Sequence variants of a minibinder against an H-NS histone family protein

The starting design is a 71-residue minibinder whose two helices and connecting loop lie against an H-NS histone family protein from Pseudomonadota. All structures and binding changes described here are computational predictions, not experimental observations.

Target sequence: MKESLDQVIADSSISDLEALQKDIASAIEARKEKEVNDARIHVRELAASLGISLEELFAEPTKPNKKAVKKAEVKYRNPENHEQSWTGRGLKPKWLVAAIEAGATLESFAV

Starting design: SNYSPEQRREIRALERELRAIPYIIESNADSIREVVRDYRNGDAYEEDYQEVEDAFEEYIEIKARLIRAEN

Folding the sequences together gives this model.
Amino acid sequence: MKESLDQVIADSSISDLEALQKDIASAIEARKEKEVNDARIHVRELAASLGISLEELFAEPTKPNKKAVKKAEVKYRNPENHEQSWTGRGLKPKWLVAAIEAGATLESFAV
Amino acid sequence: SNYSPEQRREIRALERELRAIPYIIESNADSIREVVRDYRNGDAYEEDYQEVEDAFEEYIEIKARLIRAEN
Repeated sequence: MKESLDQVIADSSISDLEALQKDIASAIEARKEKEVNDARIHVRELAASLGISLEELFAEPTKPNKKAVKKAEVKYRNPENHEQSWTGRGLKPKWLVAAIEAGATLESFAV
Repeated sequence: SNYSPEQRREIRALERELRAIPYIIESNADSIREVVRDYRNGDAYEEDYQEVEDAFEEYIEIKARLIRAEN
């Protein structure tokens, strides 16, 4: 297979090689776009499994946000890096997930 | 293929993140639903909602980074 391709390349004109190069580049870009699009489909399915449509997730709320200018209180903080904190709401941040997997308890970070 | 040691470490790290993100989202499903609901009712902190949006977008971003690292 590889030797056959090498022979085709060796027998091809410069013009034919330039056309092949362009076609290969286009095919690579199409494959990259397909892989990203498959990831988008996966995210939509993941959101749907939680009962959330992606359209709802990114939609503007219809009510004024009573807390738009306020920040939630920090409930957990990493004593070794005070920039790493968490309000206790939403997703656990990556620093905290990593710490718990390493054996720490959530309560050890309570403020 | 012929990746440097640094490139192989990056690819492996990105692959680990891609496997982990759906698990993290699913294990926080109740909290995510609450934040989304509260935001719709005007009763959520913007940072909490942004973190939820970012988690779903992160999967796509990590996939794009993996594609760049592999090619």

The binder's second helix follows a target helix from Lys32 to Ala47. Its first helix lies against target Leu46, Leu50 and Ile52, and both helices touch target Leu91. The binder's loop meets a lysine-rich target loop around Lys67. Each design below mutates the binder and is compared with the reference, the best design up to that point.

V52M lengthens a second-helix valine that rests against target Leu91. The score is essentially unchanged. Met52 reaches target Leu57 as well, but the first helix loses contacts with target Leu50, which may offset any benefit.

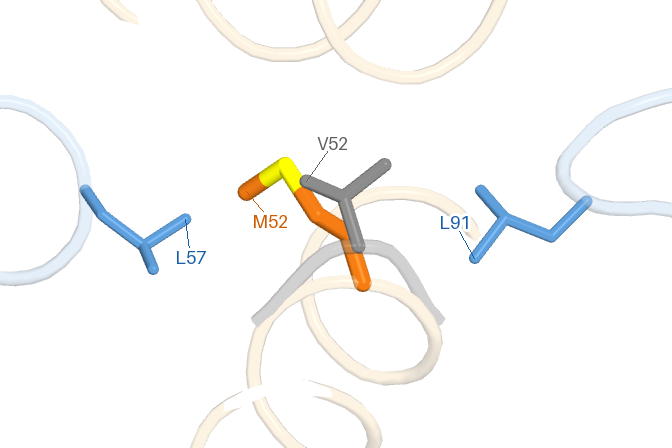
V52M near target Leu57 and Leu91, with the old side chain gray, the new one orange and target residues blue. Each close-up shows one of several predicted models, with close polar atoms joined by dashes; the text counts only contacts that most of the models share.

R40I replaces a first-helix arginine that hydrogen-bonds to the target backbone at Glu56 and Ala59. This design ties with the reference. Ile40 only grazes target Glu56, so those bonds appear dispensable.

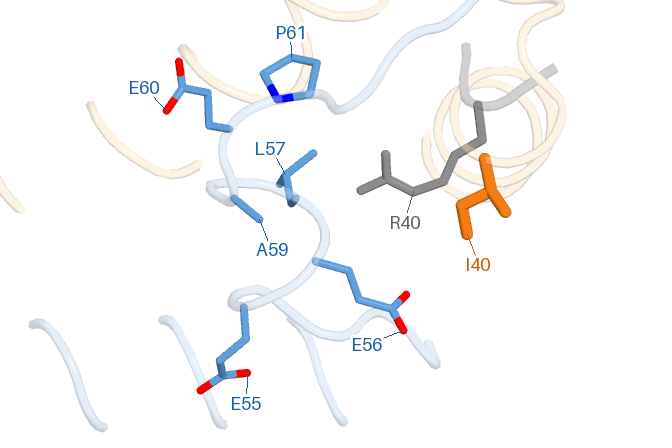
R40I beside target Glu56 and Ala59.

In the loop, D43W replaces an aspartate that touches target Lys66 and forms a salt bridge with Lys67. Predicted binding hardly moves. Trp43 finds no stable partner, and the backbone hydrogen bond between binder Gly42 and target Lys66 disappears, suggesting that these contacts contribute little.

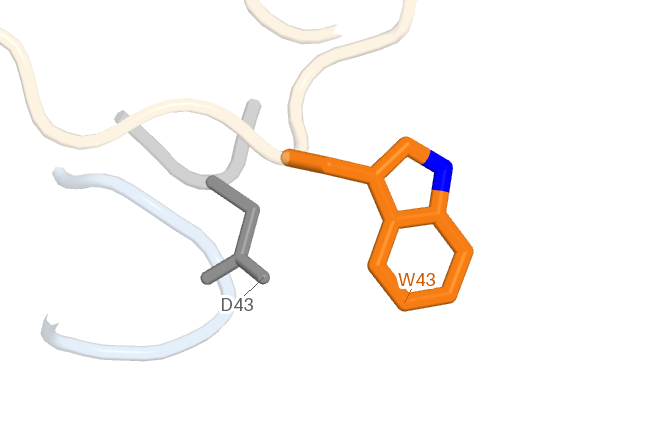
D43W, with the old binder laid onto the new pose and no target residue close enough to draw.

G42S adds a side chain to the loop glycine whose backbone bonds to target Lys66. The result is a large predicted loss, and the binder cannot be placed reliably. Since D43W loses the same bond harmlessly, the likelier cause is that the loop needs a backbone conformation favored by glycine.

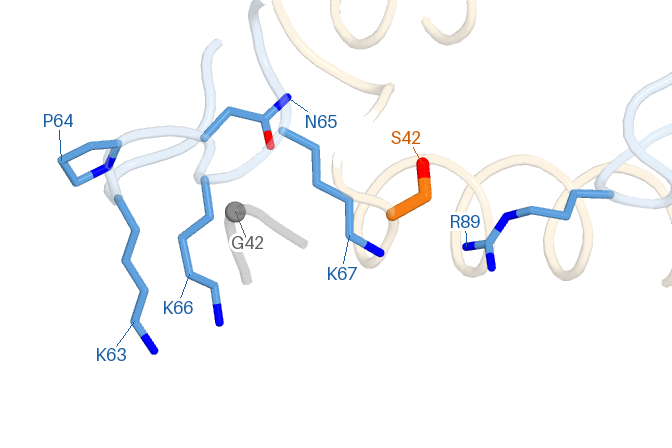
G42S laid onto the reference pose, near target Asn65, Lys66 and Lys67.

Y59S removes a second-helix ring that lies against target Ala39, His42 and Val43. The design is far inferior by the score, with no dependable pose. Serine is probably too small and polar to cover this largely nonpolar patch.

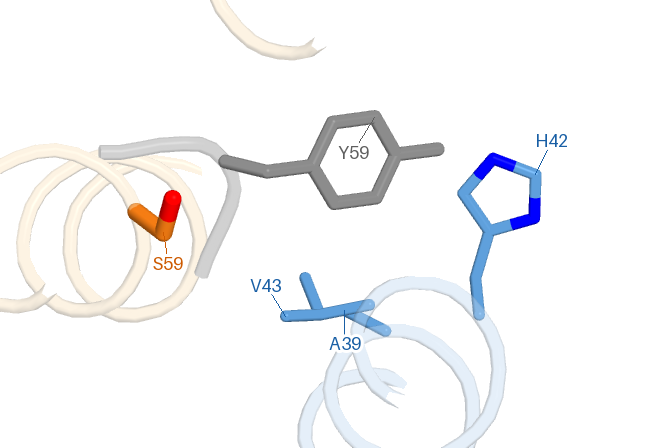
Y59S laid onto the reference pose, facing target Ala39, His42 and Val43.

Farther along that helix, I67Y replaces an isoleucine touching target Lys32 and Glu35. A predicted loss follows. The binding geometry is uncertain, so poor accommodation of the larger ring is only a possible explanation.

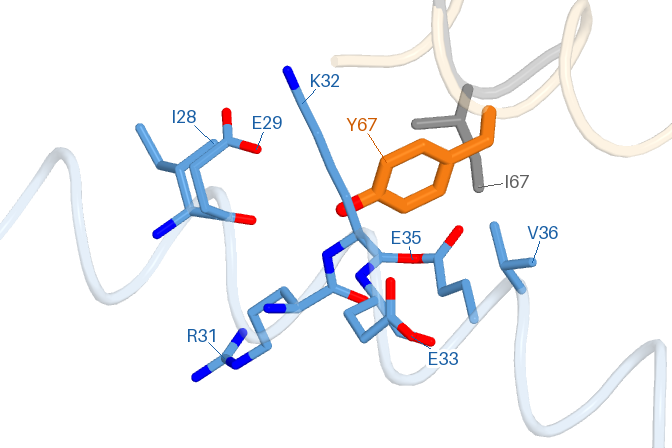
I67Y laid onto the reference pose, near target Lys32 and Glu35.

Y39R exchanges a first-helix tyrosine that leans on target Pro61. The design is superior by the score and becomes the reference. Arg39 keeps the proline contact and adds a hydrogen bond to the backbone of target Ala59. A long side chain with a donor tip plausibly suits this loop, although packing also shifts around target Leu46, Leu50 and Ile52.

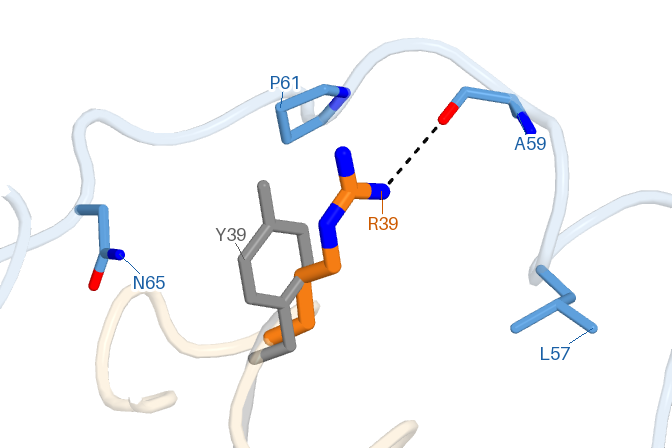
Y39R beside target Ala59 and Pro61.

N28I alters a first-helix asparagine that now touches target Leu91 and Lys92 and hydrogen-bonds to the latter's backbone. The predicted loss is large, and no reliable complex emerges. An isoleucine side chain cannot make that bond, and its branching may also crowd the target loop.

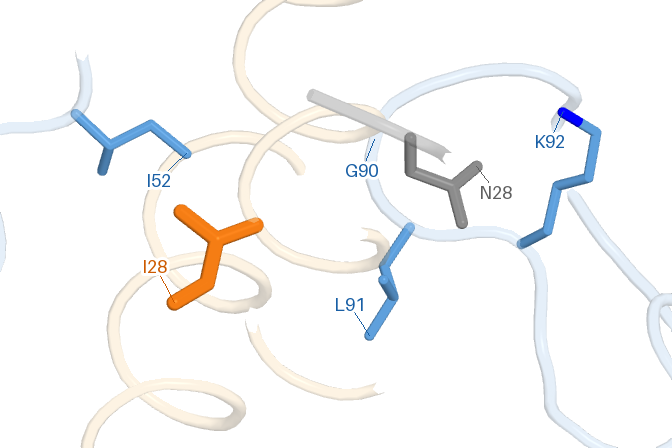
N28I laid onto the reference pose, near target Leu91 and Lys92.

K63T and N71R together change a second-helix lysine lying against target Ala39 and His42 and a terminal asparagine that now lacks a steady partner. The score stays about level. Thr63 keeps both contacts and Arg71 remains unengaged, which may explain the tolerance.

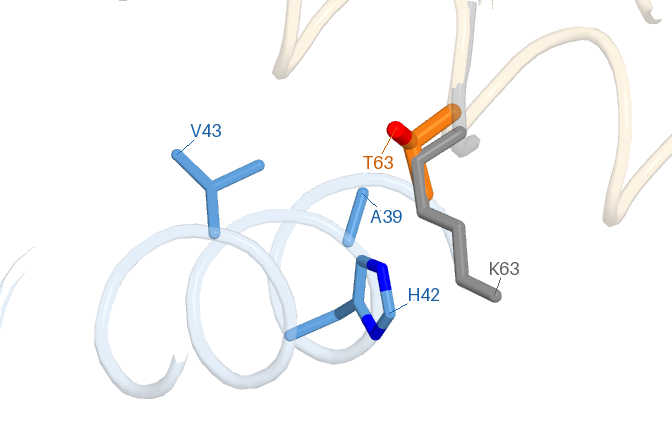
K63T facing target Ala39 and His42.

Y45D and Y49V remove two binder rings: loop Tyr45 spreads over target Lys67, Lys70, Lys71, Ala72 and Arg89, while second-helix Tyr49 touches target Leu57 and bonds to its backbone. There is no clear predicted change. Both new residues make only glancing contact, but packing gained elsewhere, including binder Glu51 against target Leu91, may compensate.

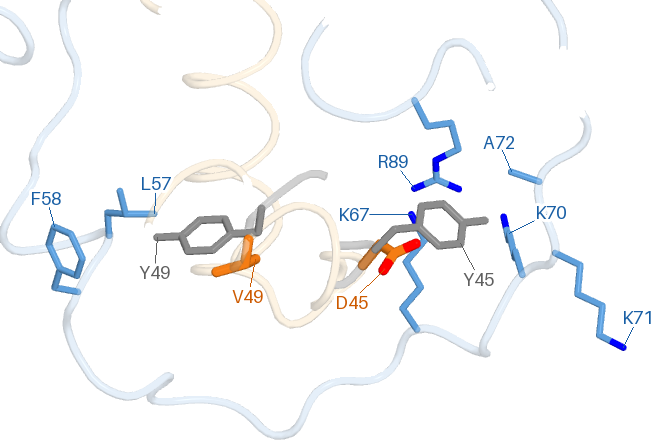
Y45D and Y49V with target Leu57, Lys67 and Arg89.

E46D shortens a glutamate at the start of the second helix that hydrogen-bonds to target Asn65. The design scores much like the reference. Asp46 preserves the bond, so either length seems to serve.

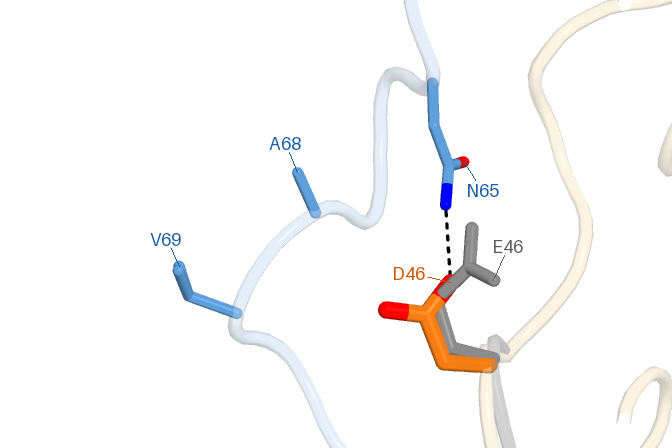
E46D near target Asn65 and Ala68.

S27D and E47Q replace a first-helix serine that brushes target Lys92 and a second-helix glutamate paired with target Lys71. Predicted binding is about the same. Neither new residue holds a lasting contact, suggesting that the salt bridge is expendable.

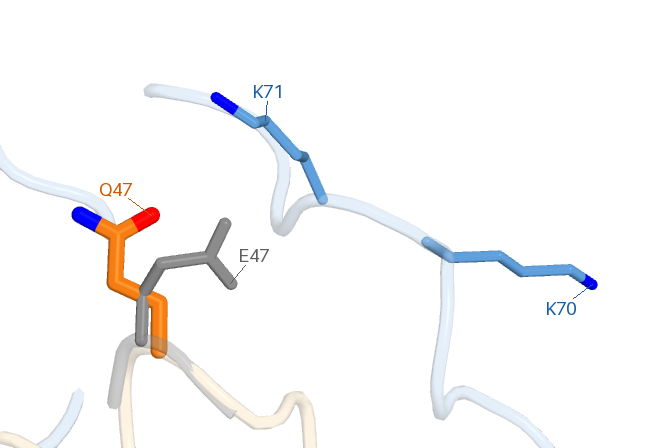
E47Q near target Lys70 and Lys71.

P22T and Y23R change first-helix neighbors, a proline with no steady contact in the reference and a tyrosine that just reaches target Glu101. The pair gives a predicted gain and is carried forward with Y39R. Thr22 rests on target Leu46, and Arg23 forms a salt bridge with target Glu101. Charge pairing and removal of a helix-straining proline could each help, but their effects cannot be separated.

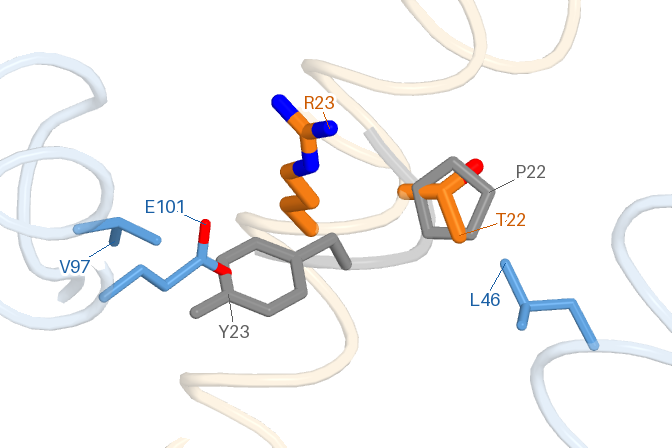
P22T and Y23R with target Leu46, Val97 and Glu101.

A44K and E53R replace a loop alanine whose backbone bonds to target Asn65 and a second-helix glutamate lying against target Phe58. This design is inferior by the score. Lys44 touches target Asn65 and Ala68, and Arg53 touches target Leu57 and Phe58, while binder Thr22 leaves target Leu46. Added positive charge near the lysine-rich loop may be unfavorable, though neither mutation can be blamed alone.

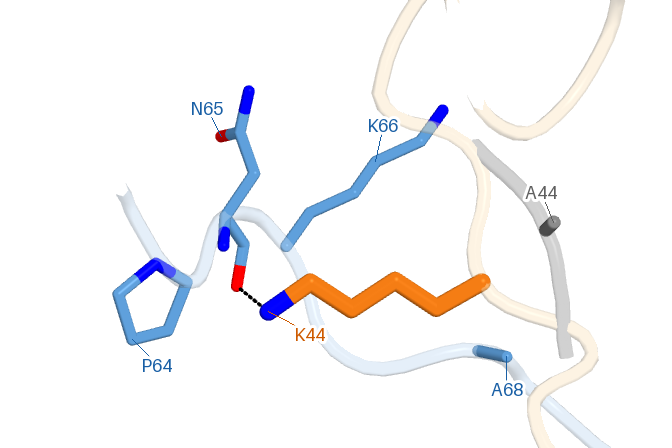
A44K beside target Asn65 and Ala68.

Y45D, now alone, removes the loop ring resting on target Lys67, Lys70 and Arg89. It produces a predicted loss. Asp45 scarcely reaches those residues despite its complementary charge. The contacts of binder Ile24 with target Val97 and binder Glu51 with target Leu91 also vanish, whereas both appear in the neutral design with Y49V. The cost of losing this ring thus seems to depend on the surrounding sequence.

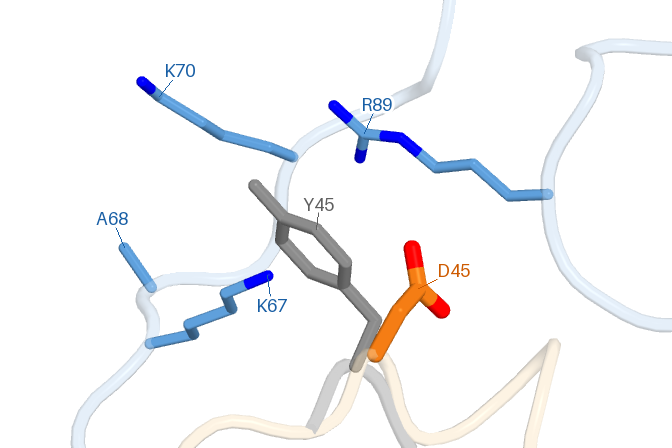
Y45D near target Lys67, Lys70 and Arg89.

R68D reverses the charge of a second-helix arginine that forms a salt bridge with target Glu35. The score shows little change. Asp68 stays against that glutamate despite their like charges, perhaps because solvent screens the repulsion near the helix end.

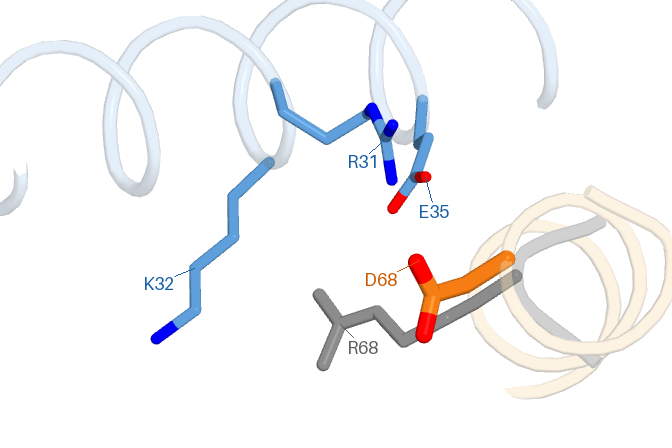
R68D beside target Lys32 and Glu35.

I24M replaces a first-helix isoleucine that now contacts target Lys94 and Val97. The outcome is a predicted gain, and the mutation is kept. Met24 lies against target Leu91 and Lys94, and binder Ser27 gains a hydrogen bond to target Lys92. The flexible, unbranched side chain may seat the helix better here, even as the binder's loop loses bonds to target Lys66.

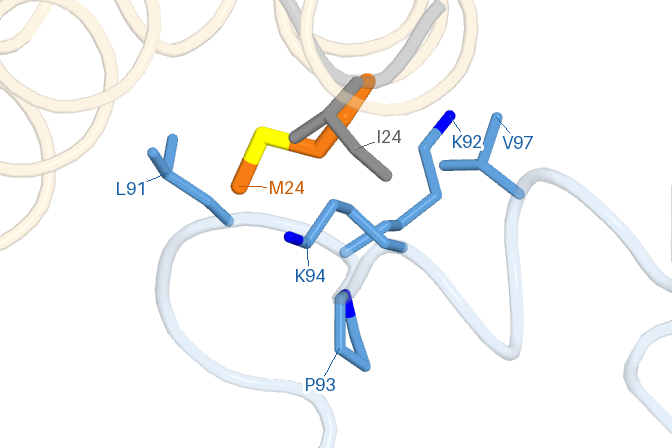
I24M among target Leu91, Lys92, Lys94 and Val97.

The best design overall combines P22T, Y23R, I24M and Y39R, and is far superior to the start by the score. Its interface is confidently predicted, although Arg39 now retains only its contact with target Pro61.

Final design: SNYSPEQRREIRALERELRAITRMIESNADSIREVVRDRRNGDAYEEDYQEVEDAFEEYIEIKARLIRAEN

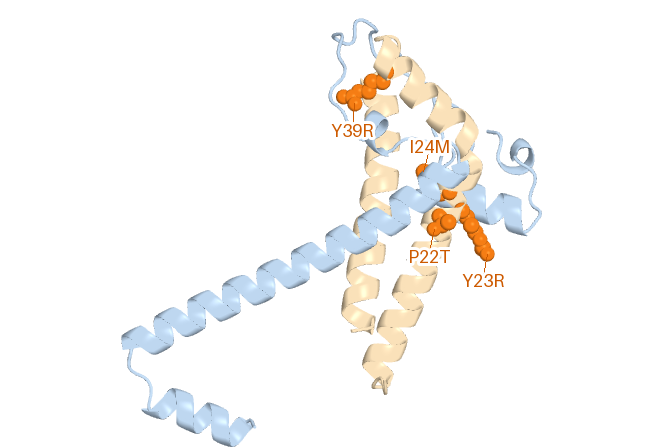
The final complex, with the target pale blue, the binder pale orange and side chains that differ from the start as orange spheres.

The predictions favor a binder that covers the target's nonpolar helical face around Val43 while also holding its Leu91 to Glu101 region. The helical face calls for large, mostly nonpolar side chains, notably binder Tyr59, alongside Phe56 and Ile60, which are not varied here. At the second region, the favored binder residues are a flexible methionine at 24 and a hydrogen-bonding asparagine at 28. Thr22 and Arg23 are favored as a pair, reaching target Leu46 and Glu101 respectively. In and near the binder's loop, the preferences are arginine at 39, glycine at 42 and, depending on context, tyrosine at 45.

The predictions argue against serine at binder position 42 or 59, isoleucine at 28, tyrosine at 67, and the combination of Lys44 with Arg53. Salt bridges from binder positions 43, 47 and 68 can each be given up with little change in predicted binding.